# Substitutions in a minibinder against Mycoplasma protein/nucleic acid deglycase 3

Target sequence: MKKIALYLNPGFEEIEAVTVCDVLKRAGILVDMVSTINQLEVKGSHNIVIRADKLWKDLNVNYYDGMVLPGGSGVTSLFDNQTLIDNILEFNKNNKLIASICAAPQVIGQTKLLDNKTITHYPNCNFNLSKANVVNQPYVVDSNFITGASAGSSMLFSLAIVEYLLGKEKKEEIYKSLVIFG

Starting binder: SRLETARAEARFRQARQEFAAIEEHFFLIDDGDYAELERTPEYQEAFDKLFRAMQELDAARERQEEEEERQ

Predicted structure:
């Protein structure tokens, strides 16, 4: 059974976090919401408070098949965060999924792991990404990295994670169940 | 140069800490509306300072890499 660590930092984008959590759980993926502060309740960038499942100090990378980092106004507090940098590097060392969306690819970029990778991100959120190959797409899969463009891309970004972990057939099953028009 | 990059890193780190103090106070203590915080001069000035420092740091790192490639 696949298991994902979904980080919640103060100022996280609620659409992105909740959509990832909901879509992955529909697919049978276990999701732990992990608070980056010393309390379980985390306030998003639009004042929605979500109670995480655990604190990041209690996180053991060995229990997860990957991580997801949502965007939001609060990502700037994650630059130079050595605990998160170390966690990202440990996920990568074990070739586990590292997914980020909107402004969050900038945080992954500080590790240099996105150098020469094809990615997307939110317009103008290009800090630490000067050596990446940026494309204007709702999401991009390259190696063990998945990037998404914005809150409006959250559904497709989440379905790409389902496909990565469980395959195309499961992704198509979940896609149909969500009744997406357009 | 390495010195230019180190100075840009220090400015970035200071700007990030100043901005983080505003957000941490709000998200941990304040029960107000984030949109109201975003409109304050203090928030906007701190964010603008951080954004400029981020761009300056990227630029300084790129210049240092170009200099090192020229040997």
């Amino acid at each position: 059974m696949k298991k994902i660590a979904l980080y919640l930092n103060p100022g996280f984008e609620e659409i992105e976090a909740v959509t990832v959590c909901d879509v992955l759980k529909r697919a049978g993926i276990l999701v732990d919401m992990v608070s980056t502060i010393n309390q379980l309740e985390v306030k998003g960038s639009h004042n929605i408070v979500i109670r995480a499942d655990k604190l990041w100090k209690d996180l053991n990378v060995n229990y997860y098949d990957g991580m997801v980092l949502p965007g939001g106004s609060g990502v700037t507090s994650l630059f130079d965060n050595q605990t998160l940098i170390d966690n990202i590097l440990e996920f990568n060392k074990n070739n586990k999924l590292i997914a980020s969306i909107c402004a969050a690819p900038q945080v992954i970029g500080q590790t240099k792991l996105l150098d020469n990778k094809t990615i997307t991100h939110y317009p103008n959120c290009n800090f630490n990404l000067s050596k990446a190959n940026v494309v204007n797409q709702p999401y991009v899969v390259d190696s063990n990295f998945i990037t998404g463009a914005s809150a409006g891309s959250s559904m497709l970004f989440s379905l790409a994670i389902v496909e990565y972990l469980l395959g195309k057939e499961k992704k198509e099953e979940i896609y149909k169940s969500l009744v997406i028009f357009g | 140069s390495r010195l230019e990059t180190a100075r840009a890193e220090a400015r970035f780190r200071q700007a990030r800490q100043e901005f983080a103090a505003i957000e941490e106070h709000f998200f941990l203590i304040d029960d107000g509306d984030y949109a109201e915080l975003e409109r304050t001069p203090e928030y906007q000035e701190a964010f603008d300072k951080l954004f400029r420092a981020m761009q300056e740091l990227d630029a300084a790192r790129e210049r240092q890499e170009e200099e090192e490639e020229r040997q």

All structures and outcomes were computational predictions, so any gain, loss or retention of binding was computed rather than measured.

## F12L/M54T

F12L/M54T was strongly disfavored by the calculation. In the starting binder, F12 on helix 1 and M54 on helix 3 both lay against target F79 and F127. The mutant could not be placed reliably, perhaps because two smaller side chains left these aromatic rings poorly covered.

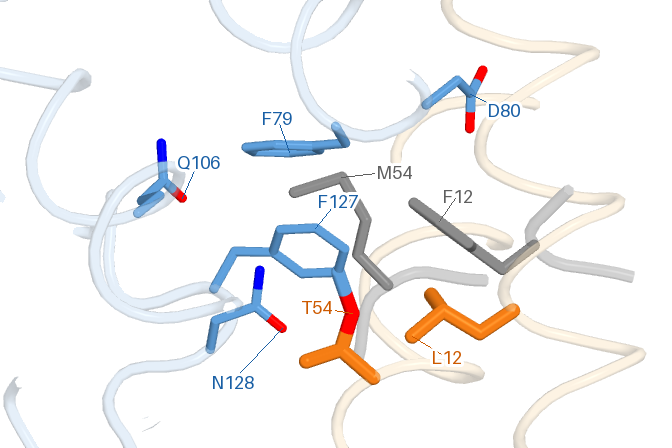
F12L/M54T near target F79 and F127, with old side chains in gray, new ones in orange and target residues in blue. Only one of the repeated predictions is pictured each time, with dashes for its possible hydrogen bonds; the text follows the consensus of the predictions, so the two can differ.

## F12W/L50K

F12W/L50K ranked lower than the starting baseline. W12 kept the contacts with target F79 and F127 and added a hydrogen bond to target D80. K50, on helix 3, still touched target T76 and now hydrogen-bonded to it. Binder R16 exchanged its bond to the target F79 backbone for a salt bridge with D80. The new polar contacts may not have repaid the cost of placing a charge where leucine had been.

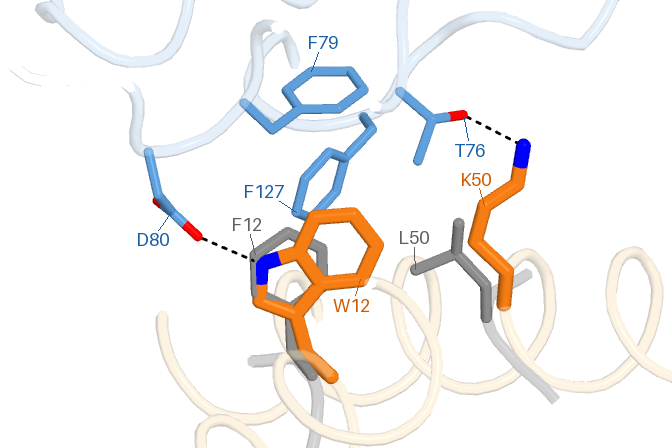
F12W/L50K beside target T76, F79, D80 and F127.

## F12Y/F27L

Predicted binding was stronger with F12Y/F27L, which became the baseline. Y12 gave up target F79 but stayed against F127 and hydrogen-bonded to D80, with which binder R16 also formed a salt bridge. L27, on helix 1, kept target P10 while losing G11 and K43, and binder R61 lost its bond to target N128. Tyrosine plausibly suited a site with both an aromatic ring and a carboxylate, although its effect was not separated from that of F27L.

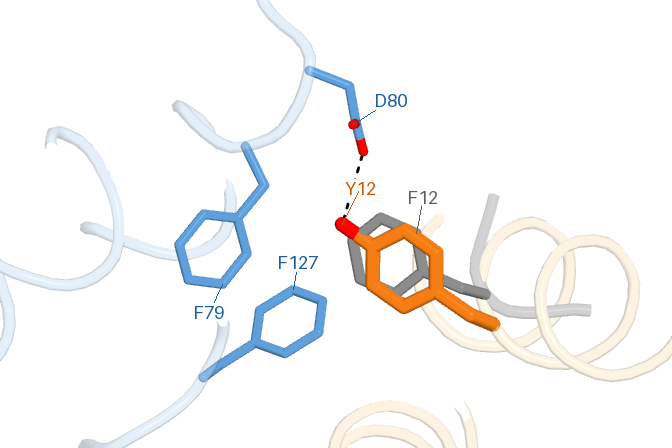
F12Y with target F79, D80 and F127.

## Y12L/Y34H

The modelled interface deteriorated sharply with Y12L/Y34H. L12 still touched target F127 but had no hydroxyl to offer D80. On helix 2, Y34 had contacted target G11, S45 and S73 and made a backbone hydrogen bond to N47, whereas H34 retained only S45. Either loss could have mattered.

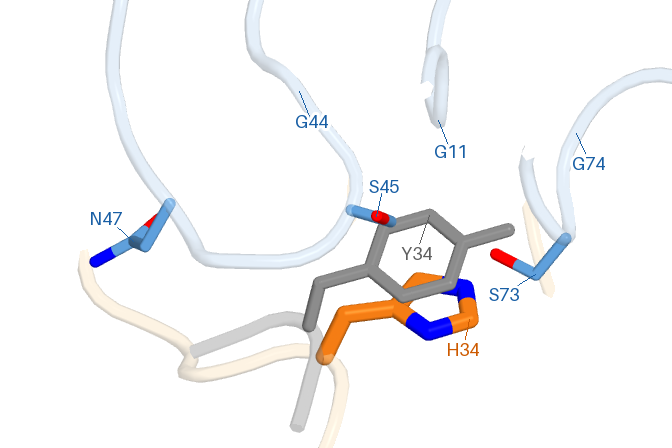
Y34H among target G11, S45, N47 and S73.

## Y12H/E38N

Y12H/E38N ranked far below the baseline. H12 kept target F127 but lost D80, probably for lack of reach. On helix 2, E38 had hydrogen-bonded to target S73, while the shorter, neutral N38 found no stable partner. New contacts from binder Y34 to target K43 and G44 did not compensate.

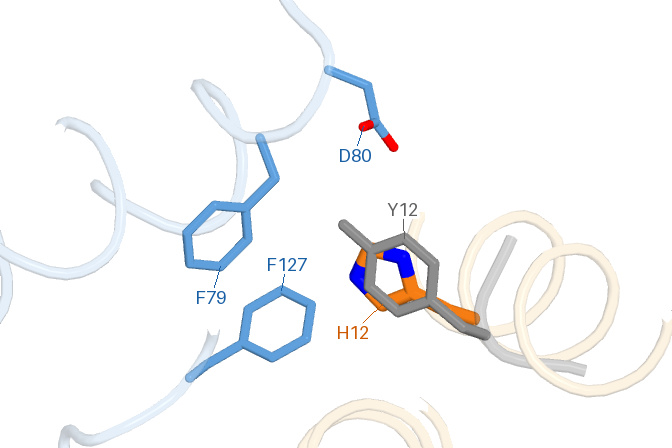
Y12H near target F79, D80 and F127.

## L50G/D58S

L50G/D58S was expected to hurt binding severely, and its placement on the target was uncertain. Glycine removed the side chain that had covered target T76 and may also have loosened helix 3. Serine replaced an aspartate that had rested against target F127 and hydrogen-bonded to the N128 backbone.

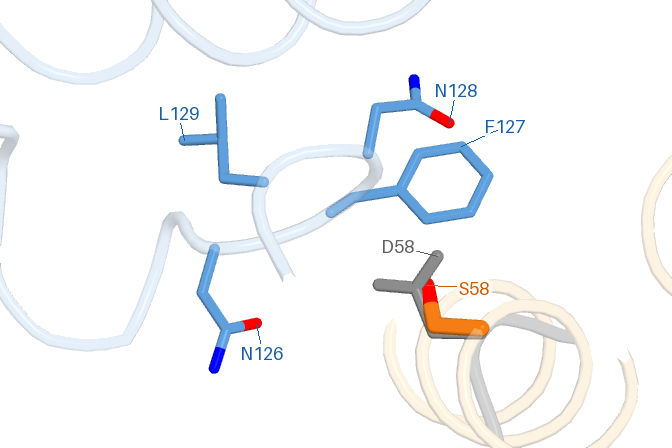
D58S near target F127 and N128, with the mutant laid onto the earlier design's pose.

## A35V/L57Y

The calculation favored A35V/L57Y, and both substitutions were carried into the new baseline. On helix 2, A35 had only grazed target S45, whereas V35 sat against H46. On helix 3, Y57 kept leucine's contact with target F127, now with an aromatic ring. Elsewhere, binder R13 formed a salt bridge with target D80, binder Y34 reached target K43, and binder R61 regained target N128. The larger side chains may have filled the interface better, but neither was tested alone.

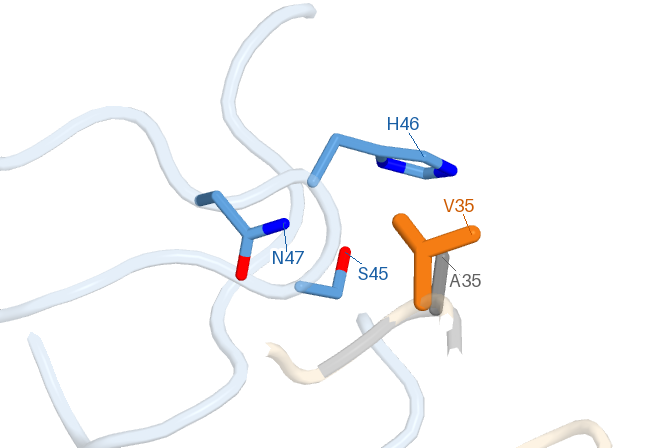
A35V beside target S45 and H46.

## E18D/Y34W

E18D/Y34W left predicted binding about the same, so the baseline stood. Position 18 on helix 1 had no lasting target contact with either acid. W34 reproduced tyrosine's contacts with target P10, G11, K43 and S45 and its backbone bond to N47, suggesting room for a larger ring. The salt bridge from binder R13 to target D80 disappeared without evident cost.

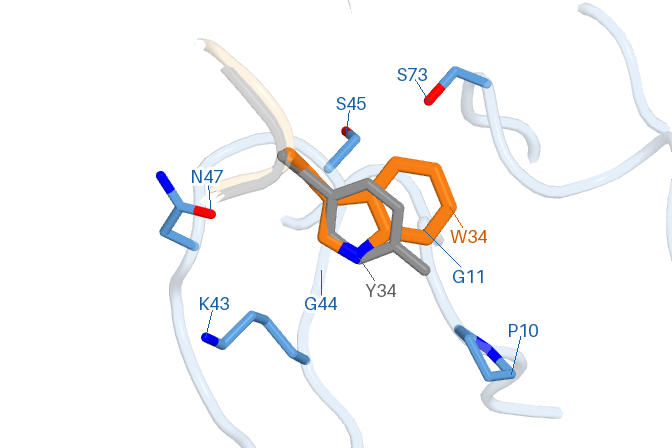
Y34W among target P10, G11, K43, S45 and N47.

## Y12H/D33I

Predicted binding was much weaker with Y12H/D33I. H12 touched target F79 and F127 but again missed D80. In the binder loop before helix 2, isoleucine could not replace the hydrogen bond from D33 to target N47. Binder F19, G32 and Y34 also lost target T76, K43 and G11, respectively, suggesting a disturbance beyond the substituted sites.

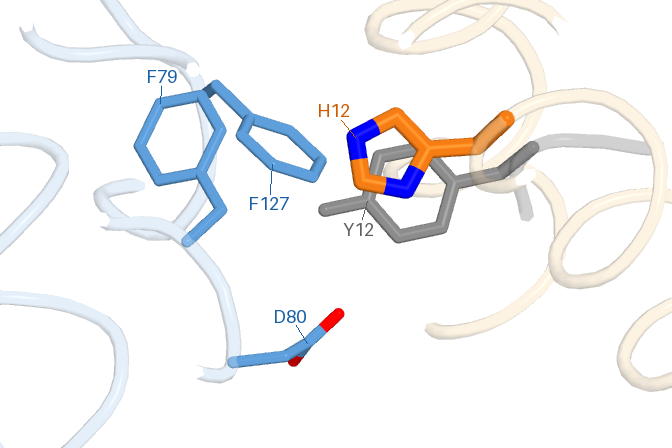
Y12H alongside target F79, D80 and F127.

## D58S/E62D

D58S/E62D was disfavored by the calculation. On helix 3, S58 only brushed target F127 and lost the bond to the N128 backbone. D62 still hydrogen-bonded to target S130 but no longer lay against it. On helix 2, Y34 lost target G11 and K43 and took over the bond to target S73 from binder E38. Shortening both side chains may have shifted how the binder sat.

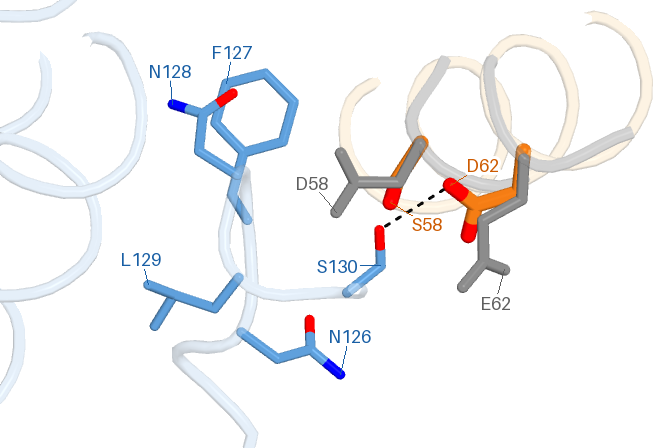
D58S/E62D with target F127, N128 and S130.

## F19Y/Y34F

F19Y/Y34F ranked about level with the baseline and was not adopted. Y19, on helix 1, covered target T76 as phenylalanine had. F34 lost target P10 and K43 but kept G11, S45 and the backbone bond to N47. The ring therefore seemed more important than the hydroxyl at both positions.

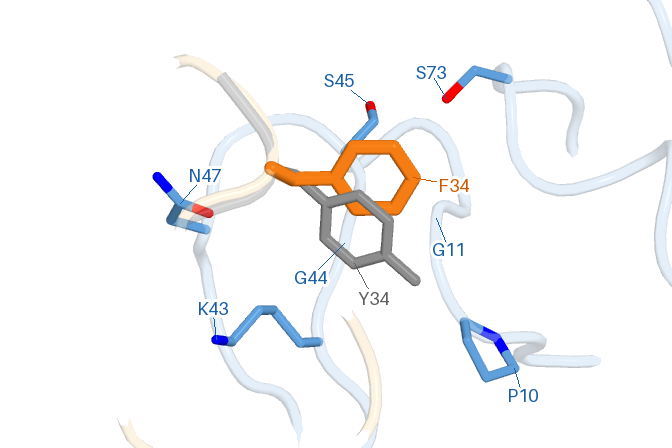
Y34F near target P10, G11, K43, S45 and N47.

## E38D/Y57N

The calculation heavily disfavored E38D/Y57N and gave no dependable binding geometry. Aspartate shortened the side chain that had reached target S73, while asparagine put a small polar group in place of the ring against target F127. Both were plausible causes.

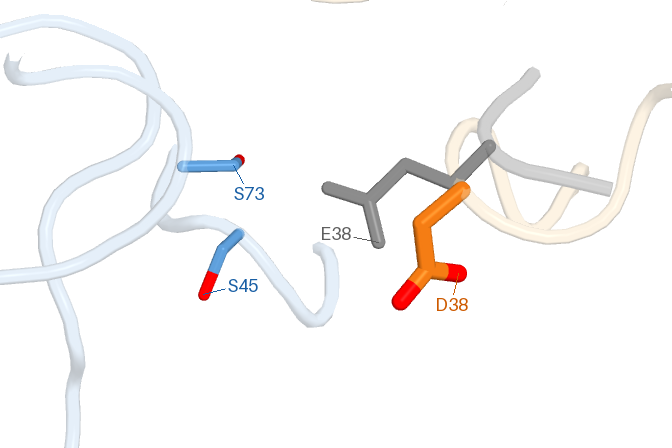
E38D beside target S45 and S73.

## Y34W/Q55N

The modelled interface was neither better nor worse overall with Y34W/Q55N, and the baseline was retained. W34 kept most of tyrosine's contacts, losing target K43 but gaining a hydrogen bond to S73. On helix 3, the shorter N55 lost glutamine's bond to target N126. That bond was either dispensable or offset by the tryptophan.

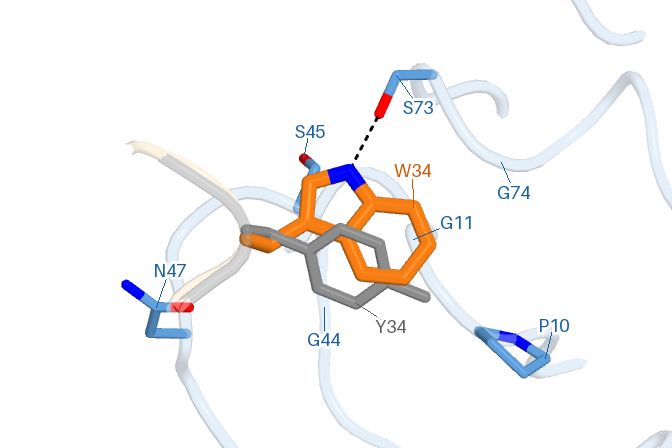
Y34W with target P10, G11, S45, N47 and S73.

## D31S/E62Y

D31S/E62Y was expected to make little difference and was not kept. Binder loop position 31 only skimmed target K43 with either residue. Y62 traded the hydrogen bond to target S130 for contact along S130 and K131. Binder E65 gained a salt bridge with target K112 and binder E69 one with target K131, yet these brought no net benefit, possibly because exposed charges are already well solvated.

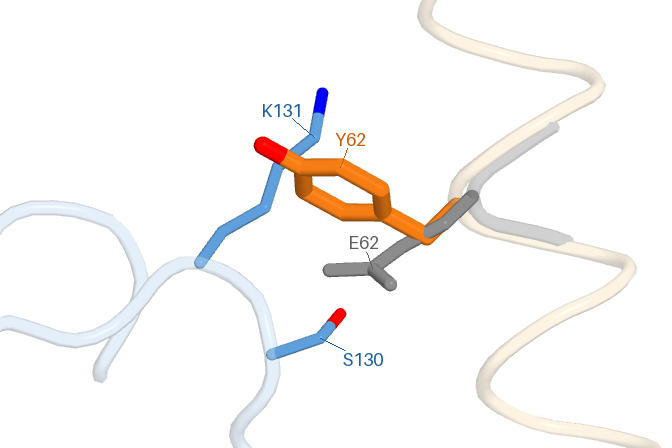
E62Y next to target S130 and K131.

## R16Q/E38D

R16Q/E38D ranked much lower than the baseline. On helix 1, Q16 hydrogen-bonded to target D80 but lost arginine's salt bridge there and its bond to the F79 backbone. D38 no longer held target S73, and binder D33 and Y34 both lost their bonds to target N47. The shorter side chains appeared to weaken two separate parts of the interface.

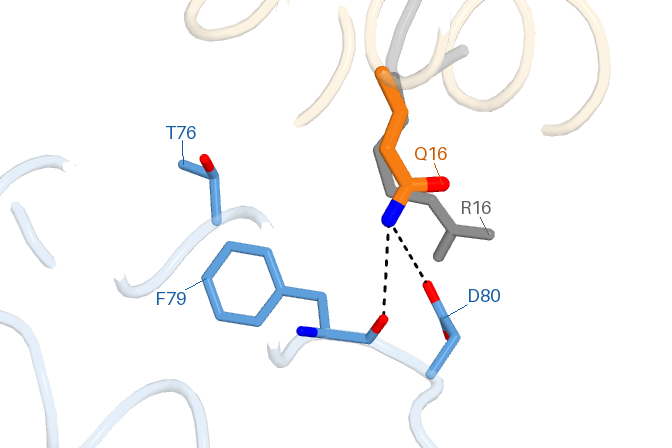
R16Q near target T76, F79 and D80.

## D58N/R61F

Predicted binding fell steeply with D58N/R61F. N58 preserved the contact with target F127 and the bond to the N128 backbone. F61, also on helix 3, lost arginine's hydrogen bond to target N128 and made only glancing contact with K112 and S130. A hydrophobic ring may have been ill-suited to this polar patch, though removing the charge at binder position 58 could also have contributed.

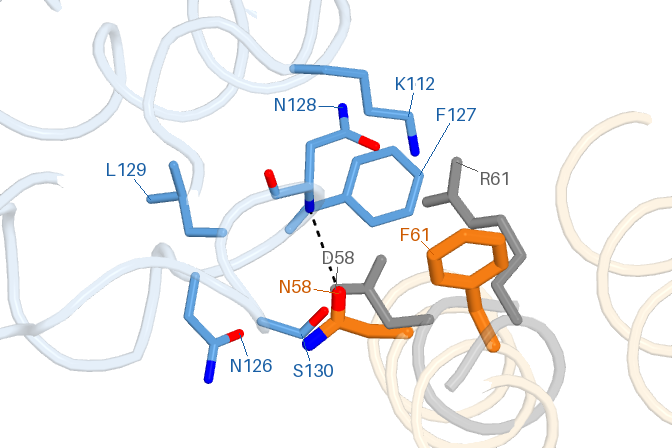
D58N/R61F among target K112, F127, N128 and S130.

## R16W/M54L

R16W/M54L was expected to hurt greatly, and no reliable complex emerged. Tryptophan could not reproduce arginine's salt bridge with target D80. Branched leucine may also have fitted against target F79 and F127 less well than flexible methionine, but the two effects could not be separated.

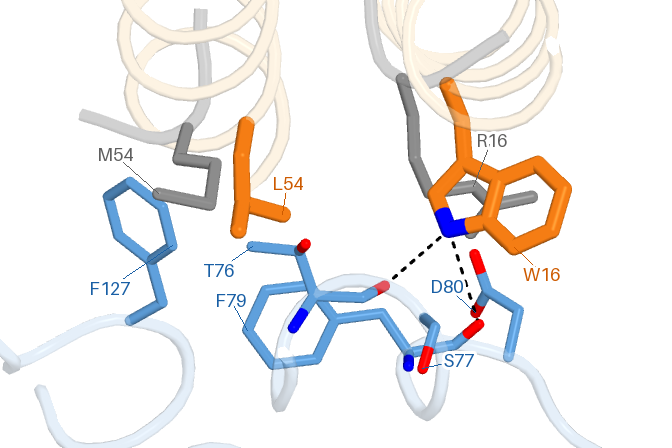
R16W/M54L near target F79, D80 and F127.

## F12Y/F27L/A35V/L57Y

The best design carried F12Y/F27L/A35V/L57Y. It ranked higher than the starting binder, and its interface was predicted with confidence.

Final binder: SRLETARAEARYRQARQEFAAIEEHFLLIDDGDYVELERTPEYQEAFDKLFRAMQEYDAARERQEEEEERQ

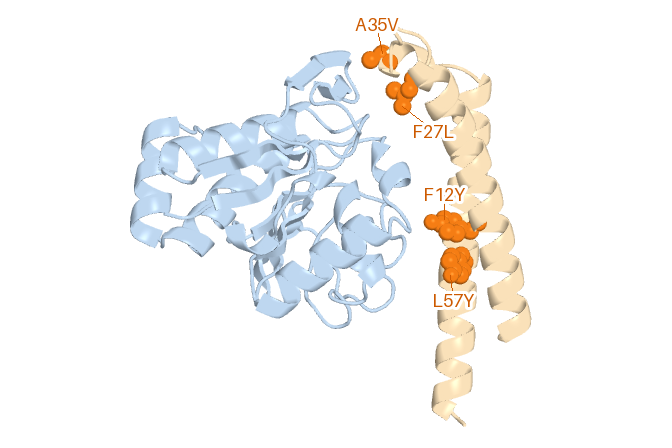
The whole final complex, with the target in pale blue, the binder in pale orange and side chains that differ from the start as orange spheres.

## What the predictions favored

Because substitutions came in pairs, these preferences were inferences. The predictions favored substantial hydrophobic side chains around target F79 and F127, supplied by binder Y12, M54 and Y57, with binder F19 and L50 covering target T76. Target D80 was best served by a tyrosine hydroxyl at binder position 12 and an arginine at 16.

At target P10, G11, K43 and S45, the predictions favored a large aromatic at binder position 34, with tyrosine, phenylalanine and tryptophan ranking similarly. Nearby, binder V35 met target H46, while binder D33 and E38 supplied hydrogen bonds to target N47 and S73. Binder D58 and R61 provided polar partners for target N128. Binder positions 18, 31, 55 and 62 looked more tolerant.

The changes to avoid, each seen only in lower-ranking mutants, were leucine or histidine at binder position 12, histidine at 34, shorter side chains at 38, and small polar residues at 54, 57 or 58. Replacing binder R16, D33, L50 or R61 was likewise disfavored in every pairing tried, and extra salt bridges at the edge of the interface did not by themselves signal stronger predicted binding.